Substitutions in a nanobody designed against the FAD assembly factor SdhE

The starting design is a 122-residue nanobody (VHH) that sits against a mostly helical surface of SdhE, an FAD assembly factor from Alphaproteobacteria. All structures and binding effects described here are computed predictions, and none has been measured.

Target sequence: MTEEEKMRWFLLRASTVVGERVQHFDDILEDKFFIALESLFFQKEDPLDTKDEEFEDIFRFVTEKLDPEA

Starting nanobody: QVQLQESGGGLVQAGGSLRLSCAVSGSSFLILSVDWYRQAPGKQRELVASLAITGRRKYADSVKGRFTITRDNAKNTVYLQMNSLKPEDTAVYYCHARKLSSIGTFEREHYWGQGTQVTVSS

Predicted starting complex, target first:
């Protein structure tokens, strides 16, 4: 798979894991979520081995750290 | 690069329905969102609906409950289902895509279709 194909798969996996919770994002959180997913992609030796819990951790990190109300 | 082809526009009576299609081709793997905009004569182009690759959807207040954006990944096509159409929905509808320019750059590219006319008669 090309790196572009892996990234598309990775973003679609994140979408499946997070589900309807993305509907509560504003544009700022959505963009920060994409940035965090891109960063995780580069940190992984094989992005195709990313587990659902890692996508949940990214979602929680973005919603809690970038939203200080949590 | 990325090509966007709209279809499904036309003339329809008020209260009627249309489905617009935006076929996405070319280097489409890094598309972050596909959106619909519209522009009526003498008005600014406005966002109508947006669908992110994550599944996040947005709608203009004027179309909420009447329009639905969906995606068919197998056909690489995004749809705008327009129900309960009103004369004020008359406009040219444009497909728009936001793309990550390359992995690791965090830069975004924007692509537009040529537009499709929707005319709602009373």
């Amino acid at each position: 798979m090309t790196e572009e194909e892996k990234m598309r798969w990775f973003l679609l996996r994140a979408s499946t894991v997070v589900g309807e919770r993305v509907q509560h994002f504003d544009d700022i959180l959505e963009d920060k979520f994409f940035i965090a997913l891109e960063s995780l992609f580069f940190q992984k030796e094989d992005p195709l081995d990313t587990k659902d819990e890692e996508f949940e951790d990214i979602f929680r990190f973005v919603t809690e750290k970038l939203d200080p109300e949590a | 690069q990325v090509q966007l082809q709209e279809s499904g526009g036309g003339l329809v009576q008020a209260g009627g329905s249309l489905r617009l299609s935006c076929a996405v081709s070319g280097s489409s793997f890094l598309i972050l969102s596909v959106d619909w905009y519209r522009q009526a004569p003498g008005k600014q182009r406005e966002l109508v609906a947006s669908l992110a690759i994550t599944g996040r959807r947005k709608y203009a207040d004027s179309v909420k409950g009447r329009f639905t954006i969906t995606r068919d990944n197998a056909k690489n096509t995004v749809y705008l289902q327009m129900n309960s159409l009103k004369p004020e929905d008359t406009a040219v509808y444009y497909c728009h895509a936001r793309k990550l320019s390359s992995i690791g750059t965090f830069e975004r590219e924007h692509y537009w279709g040529q537009g499709t006319q929707v005319t709602v008669s009373s």

Residues are numbered sequentially along each chain, not by an antibody scheme. In CDR1, F29 and L30 lie against the target's N-terminal helix, and L32 meets target F34. CDR2, from I53 to K58, combines hydrophobic contacts with backbone hydrogen bonds to target S15 and Q23 and salt bridges to target D27 and E30. CDR3 adds nonpolar contacts through L100, I103 and F106, and salt bridges through R98 and R108. Each mutant is compared with the parent sequence, meaning the best design up to that point.

(1) R98G replaces a CDR3 arginine that forms salt bridges with target E30 and D31. The predicted result is poorer binding, and R98 stays. The mutant cannot be placed reliably on the target, so its contacts are unknown. Lost charge pairing and a more flexible loop are both plausible causes.

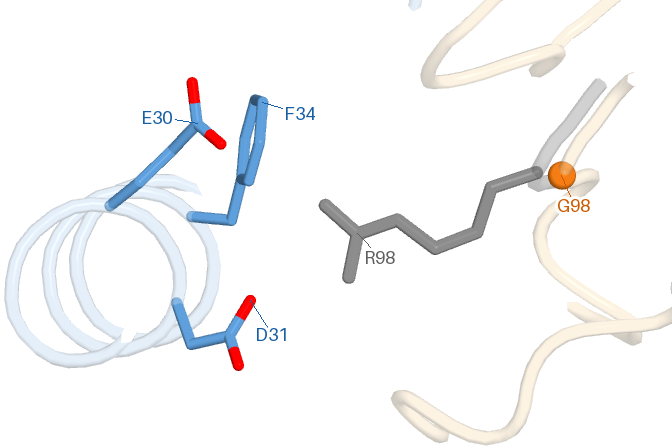
R98G beside target E30, D31 and F34, with the old side chain in gray, the new one in orange and target residues in blue. The close-ups each come from a single predicted structure, whose polar contacts are dashed; some don't hold up in repeat predictions, and the text doesn't count them.

(2) R108S changes the CDR3 arginine that pairs with target D31 and E38. Following this substitution, the nanobody is expected to bind more weakly, and the parent sequence stands. The modelled binding position is too uncertain to interpret, but a short, neutral serine probably cannot replace arginine against these acidic residues.

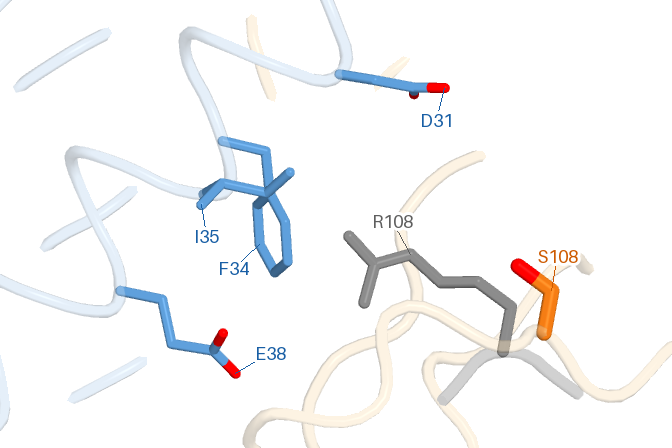
R108S with target D31, F34, I35 and E38.

(3) S28I puts a branched hydrophobic side chain in CDR1, where serine only grazes target R8. Predicted binding goes up sharply, and this mutant becomes the parent sequence. I28 itself still only grazes R8. Elsewhere, binder T54 gains contact with target E30 and binder I103 with target F41, while binder I53 and T54 leave target F34 and binder R56 loses its salt bridge to E30. The local contact does not explain the gain, which may come from a change in how the loops settle.

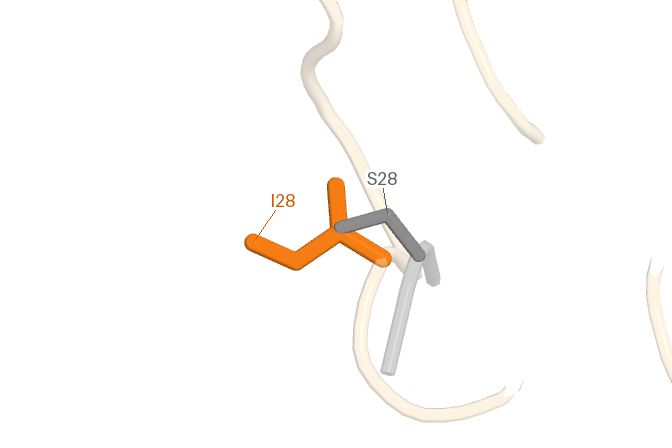
S28I, with no target residue close enough to be drawn.

(4) L100F places an aromatic ring in CDR3, where leucine makes marginal contact with target E38. The substitution is predicted to weaken binding and is dropped. F100 rests more fully against E38, and the CDR2 contacts lost with S28I return. However, binder T54 loses its hydrogen bond to target E30, and neither T54 nor binder R56 remains packed against that residue. The larger ring may improve its own contact at the expense of the CDR2 fit.

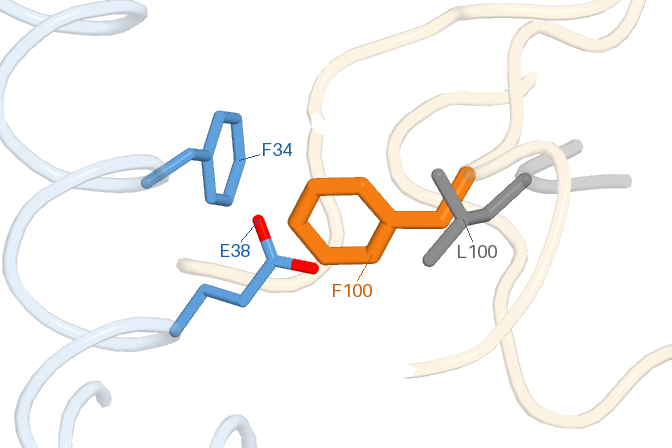
L100F with target F34 and E38.

(5) R57S shortens a CDR2 residue whose backbone hydrogen-bonds to target Q23. On balance, computed binding is about the same, so the parent sequence keeps R57. Serine preserves the backbone bond and adds a side-chain hydrogen bond to Q23. The position probably tolerates the change because its main interaction does not need the arginine side chain.

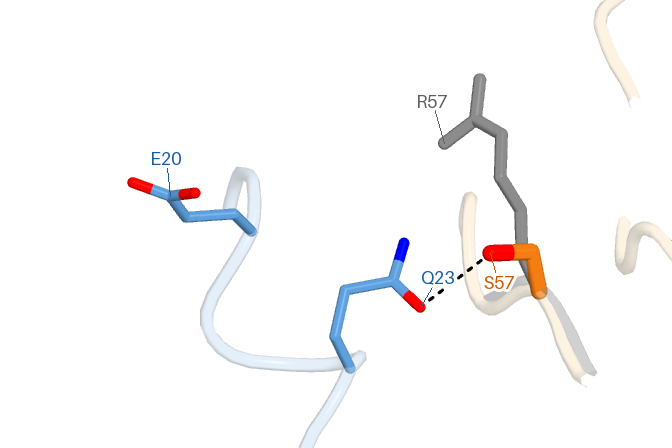
R57S with target E20 and Q23.

(6) I53V removes one carbon from a CDR2 side chain that lies against target L11 and L12. With this substitution, the nanobody is predicted to bind far more weakly, and I53 is retained. Valine still meets both leucines and also touches target F34. Binder R56 regains its salt bridge to target E30 and binder F106 meets target I35, while binder T54 loses its packing against E30. These shifts do not readily explain so large a loss, although valine may fill the hydrophobic patch less snugly.

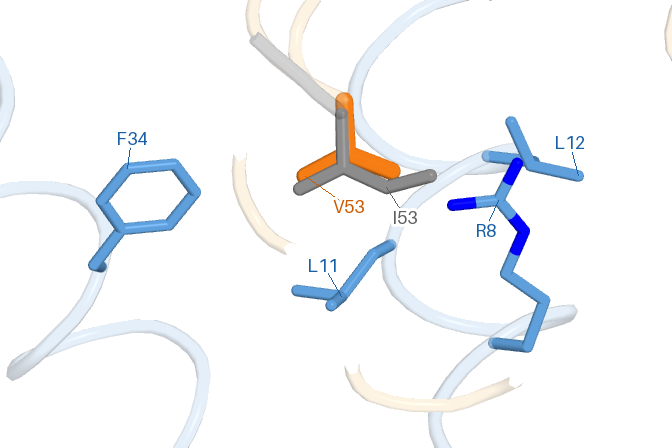
I53V with target R8, L11, L12 and F34.

(7) T105R introduces a long, positive side chain in CDR3, where threonine brushes target E38. Modelled binding goes down, and the substitution is not kept. Despite the nearby glutamate, R105 finds no lasting partner. Binder I53 and T54 return to target F34, and at target E30 the R56 salt bridge replaces the T54 packing. The arginine may disturb the loop while offering no interaction in return.

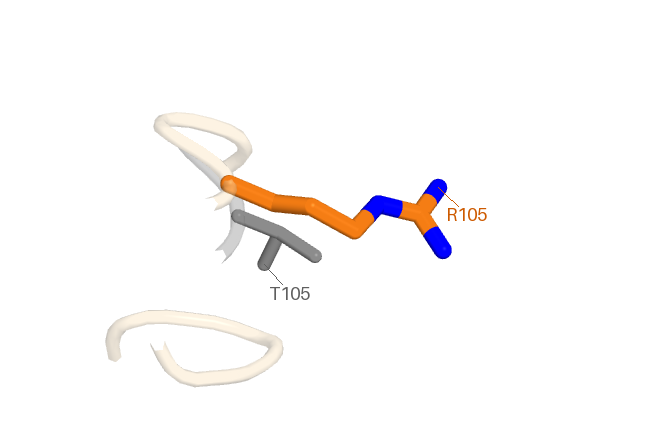
T105R, with no target residue near enough to show.

(8) L32I moves the branch point of a CDR1 side chain that rests on target F34. It improves predicted binding and joins S28I in the parent sequence. I32 touches the same phenylalanine, and no contacts change elsewhere. Isoleucine may fit the ring better or steady the local backbone, but the contacts alone do not reveal the cause.

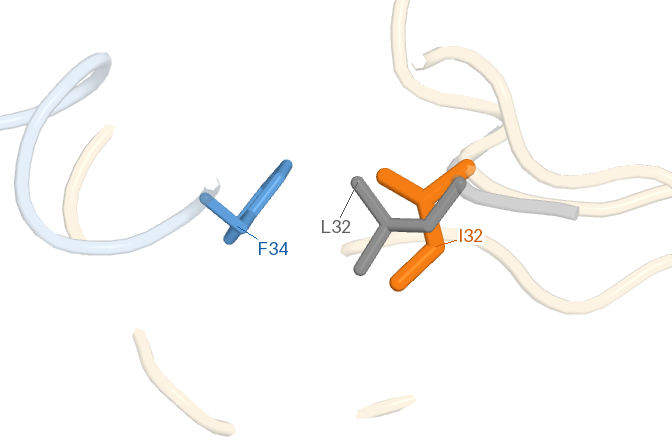
L32I with target F34.

(9) K58H replaces the CDR2 lysine that forms a salt bridge with target D27. The predicted outcome is much poorer binding, so K58 stays. Histidine makes no persistent contact with the target, and binder T54 loses its packing against target E30. In the nanobody framework, R71 loses a hydrogen bond to target S15 and N73 loses contact with target L12. Shorter and mostly uncharged, histidine probably cannot hold D27, which may loosen the surrounding interface.

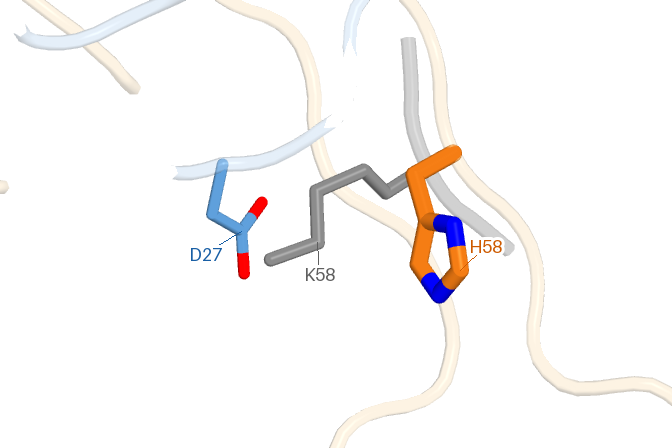
K58H with target D27.

(10) R56Y changes a CDR2 arginine that lies along target V22, F25, D26 and E30, hydrogen-bonds to the F25 backbone and forms a salt bridge with D27. Following R56Y, the nanobody is expected to bind much more weakly, and the parent sequence is unchanged. Tyrosine contacts F25, D26, D27 and E30, and hydrogen-bonds to the backbone and side chain of D27. These interactions apparently do not make up for the lost salt bridge, F25 backbone bond and V22 contact, suggesting that this acidic site suits a flexible, positive side chain.

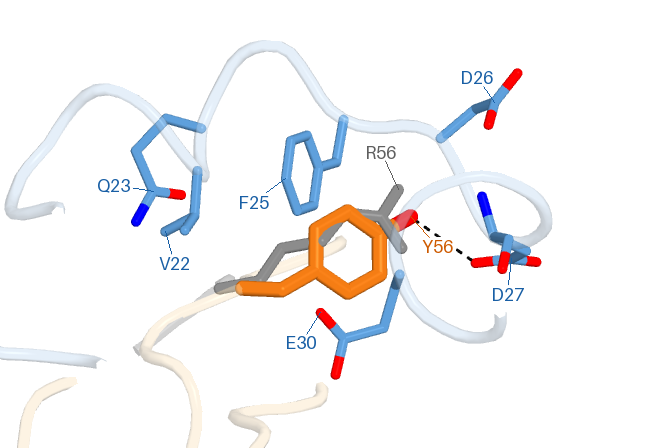
R56Y with target V22, Q23, F25, D26, D27 and E30.

(11) G55T adds a side chain to a CDR2 glycine whose backbone hydrogen-bonds to target Q23. Computed binding falls steeply, and glycine is retained. The Q23 bond survives, and new contacts link binder F29 and I53 to target R8 and binder T54 to target V22. However, T54 loses both its hydrogen bond and its packing with target E30, and binder R71 loses its bond to target S15. The loop probably needs the small size or backbone freedom of glycine to position its neighbors.

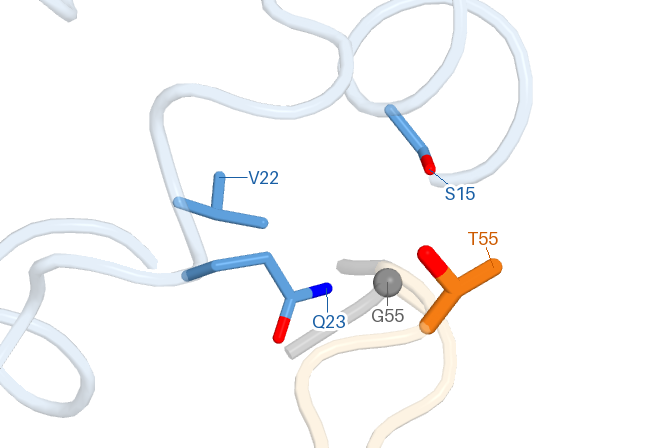
G55T with target S15, V22 and Q23.

(12) T54S removes a methyl group from a CDR2 threonine that sits against target E30 and F33, hydrogen-bonds to E30 and bonds through its backbone to target S15. The substitution weakens predicted binding and is set aside. Serine keeps the hydrogen bonds but loses the packing against E30 and F33, while binder L100 gains contact with target F34. The nonpolar part of threonine therefore appears to contribute alongside its hydroxyl group.

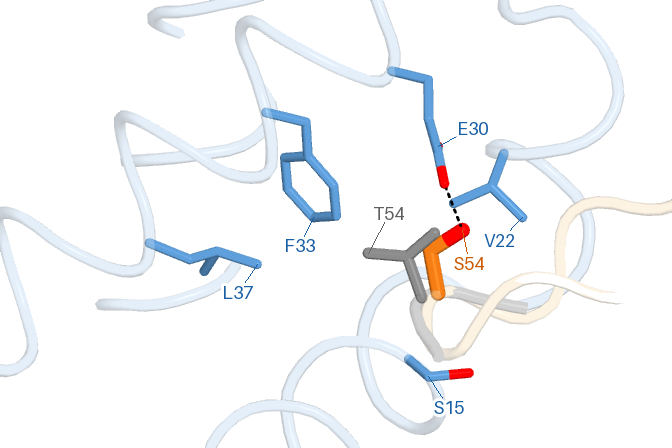
T54S with target S15, V22, E30, F33 and L37.

(13) T105S trims a CDR3 threonine that has no consistent target contact in the current parent sequence. The computed result is improved binding, and the substitution is carried forward. S105 does not engage the target either, and the only new contact is packing between binder R57 and target Q23. Together with T105R, this suggests that a small side chain suits the loop here, although no direct contact explains the gain.

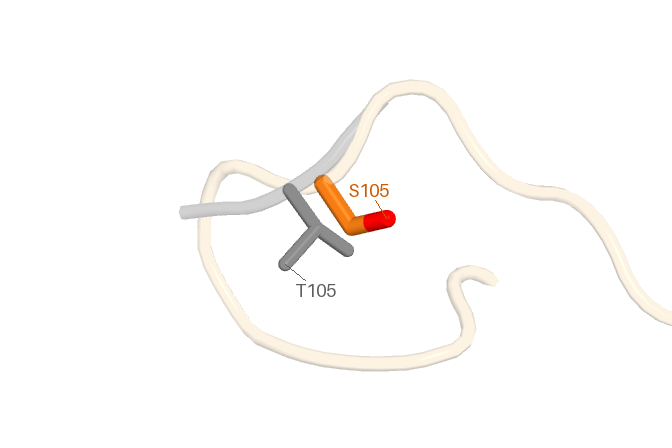
T105S, with no target residue within drawing distance.

(14) I32A cuts back the CDR1 side chain that meets target F34. After this change, the nanobody is predicted to bind far more weakly, so I32 remains. Alanine no longer holds any contact with the target. Binder L100 moves against F34 and the backbone of binder G104 hydrogen-bonds to target E38, apparently without compensating. Taken with L32I, the result suggests that covering F34 takes hydrophobic bulk, and that the shape of that bulk also matters.

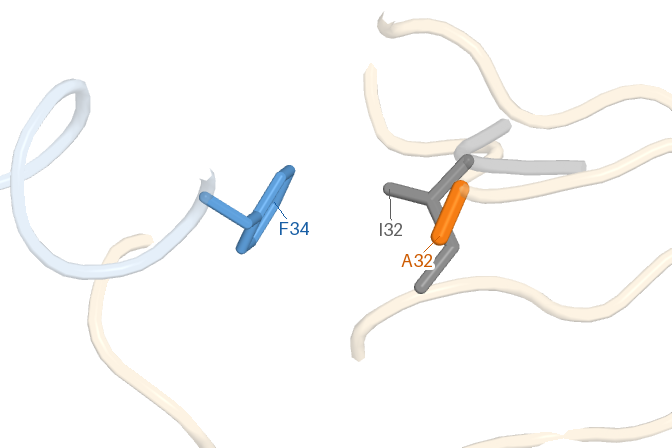
I32A with target F34.

(15) F29N puts a small polar amide in place of a CDR1 ring that lies against target E4, E5 and R8. Predicted binding stays roughly level, and the parent sequence keeps F29. Asparagine contacts the same residues. Because all of them are charged, this patch may offer little particular reward for an aromatic ring.

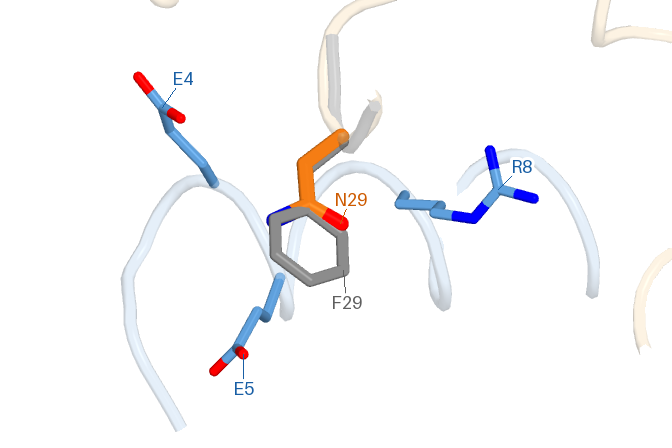
F29N with target E4, E5 and R8.

(16) L30H exchanges the CDR1 leucine that touches target E4 and M7 for a polar ring. The substitution is predicted to weaken binding greatly and is not adopted. No dependable bound arrangement emerges, so the new contacts cannot be assigned. One possibility is that histidine is a poor match for the nonpolar side chain of M7.

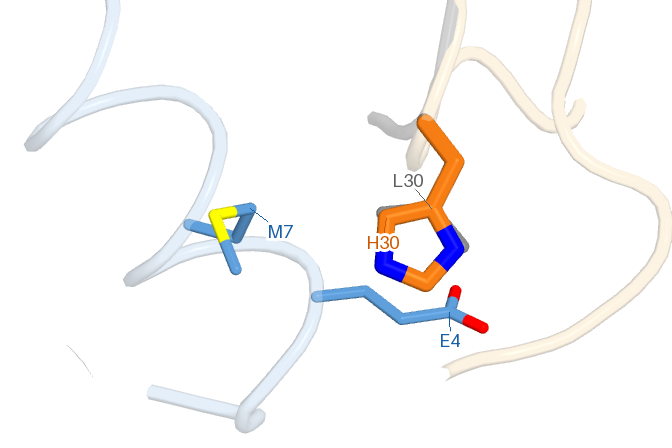
L30H laid onto the pose of the parent sequence, with target E4 and M7.

The best design overall carries S28I, L32I and T105S. It is predicted to bind far better than the starting nanobody, and its interface is modelled with confidence.

Final nanobody: QVQLQESGGGLVQAGGSLRLSCAVSGSIFLIISVDWYRQAPGKQRELVASLAITGRRKYADSVKGRFTITRDNAKNTVYLQMNSLKPEDTAVYYCHARKLSSIGSFEREHYWGQGTQVTVSS

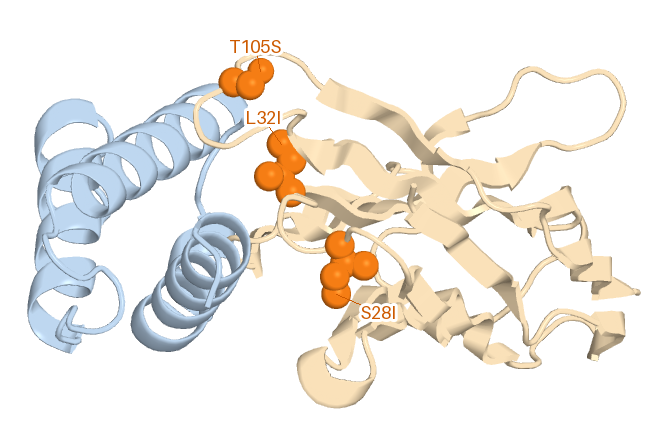
The whole final complex, with the target in pale blue, the nanobody in pale orange and the side chains that differ from the start as orange spheres.

Against this surface of SdhE, the predictions favor an interface built around a closely fitted CDR2. On the binder, that means isoleucine at 53 against target L11 and L12, threonine at 54 against target E30 and F33, and glycine at 55. It also means long, positive side chains at 56 and 58 to pair with target D27. Backbone hydrogen bonds to target S15 and Q23, and framework contacts from R71 and N73, complete this region.

In CDR1, the predictions favor aliphatic side chains: leucine at 30 near target M7, isoleucine at 32 over target F34, and isoleucine at 28, which seems to act indirectly. In CDR3, I103 meets target E3, E4 and F42, and a small serine is preferred at 105. Arginine is favored over the replacements tried at 98 and 108, even though their initial salt bridges are not among the final contacts. Binder positions 29 and 57 each tolerate the smaller polar residue tried there.

The changes predicted to cost binding include removing positive charges that face acidic target residues, trimming binder positions 32, 53 or 54, adding bulk at 55, 100 or 105, and placing a polar ring at 30. New contacts alone are a poor guide, since several mutants gain them while their predicted binding falls.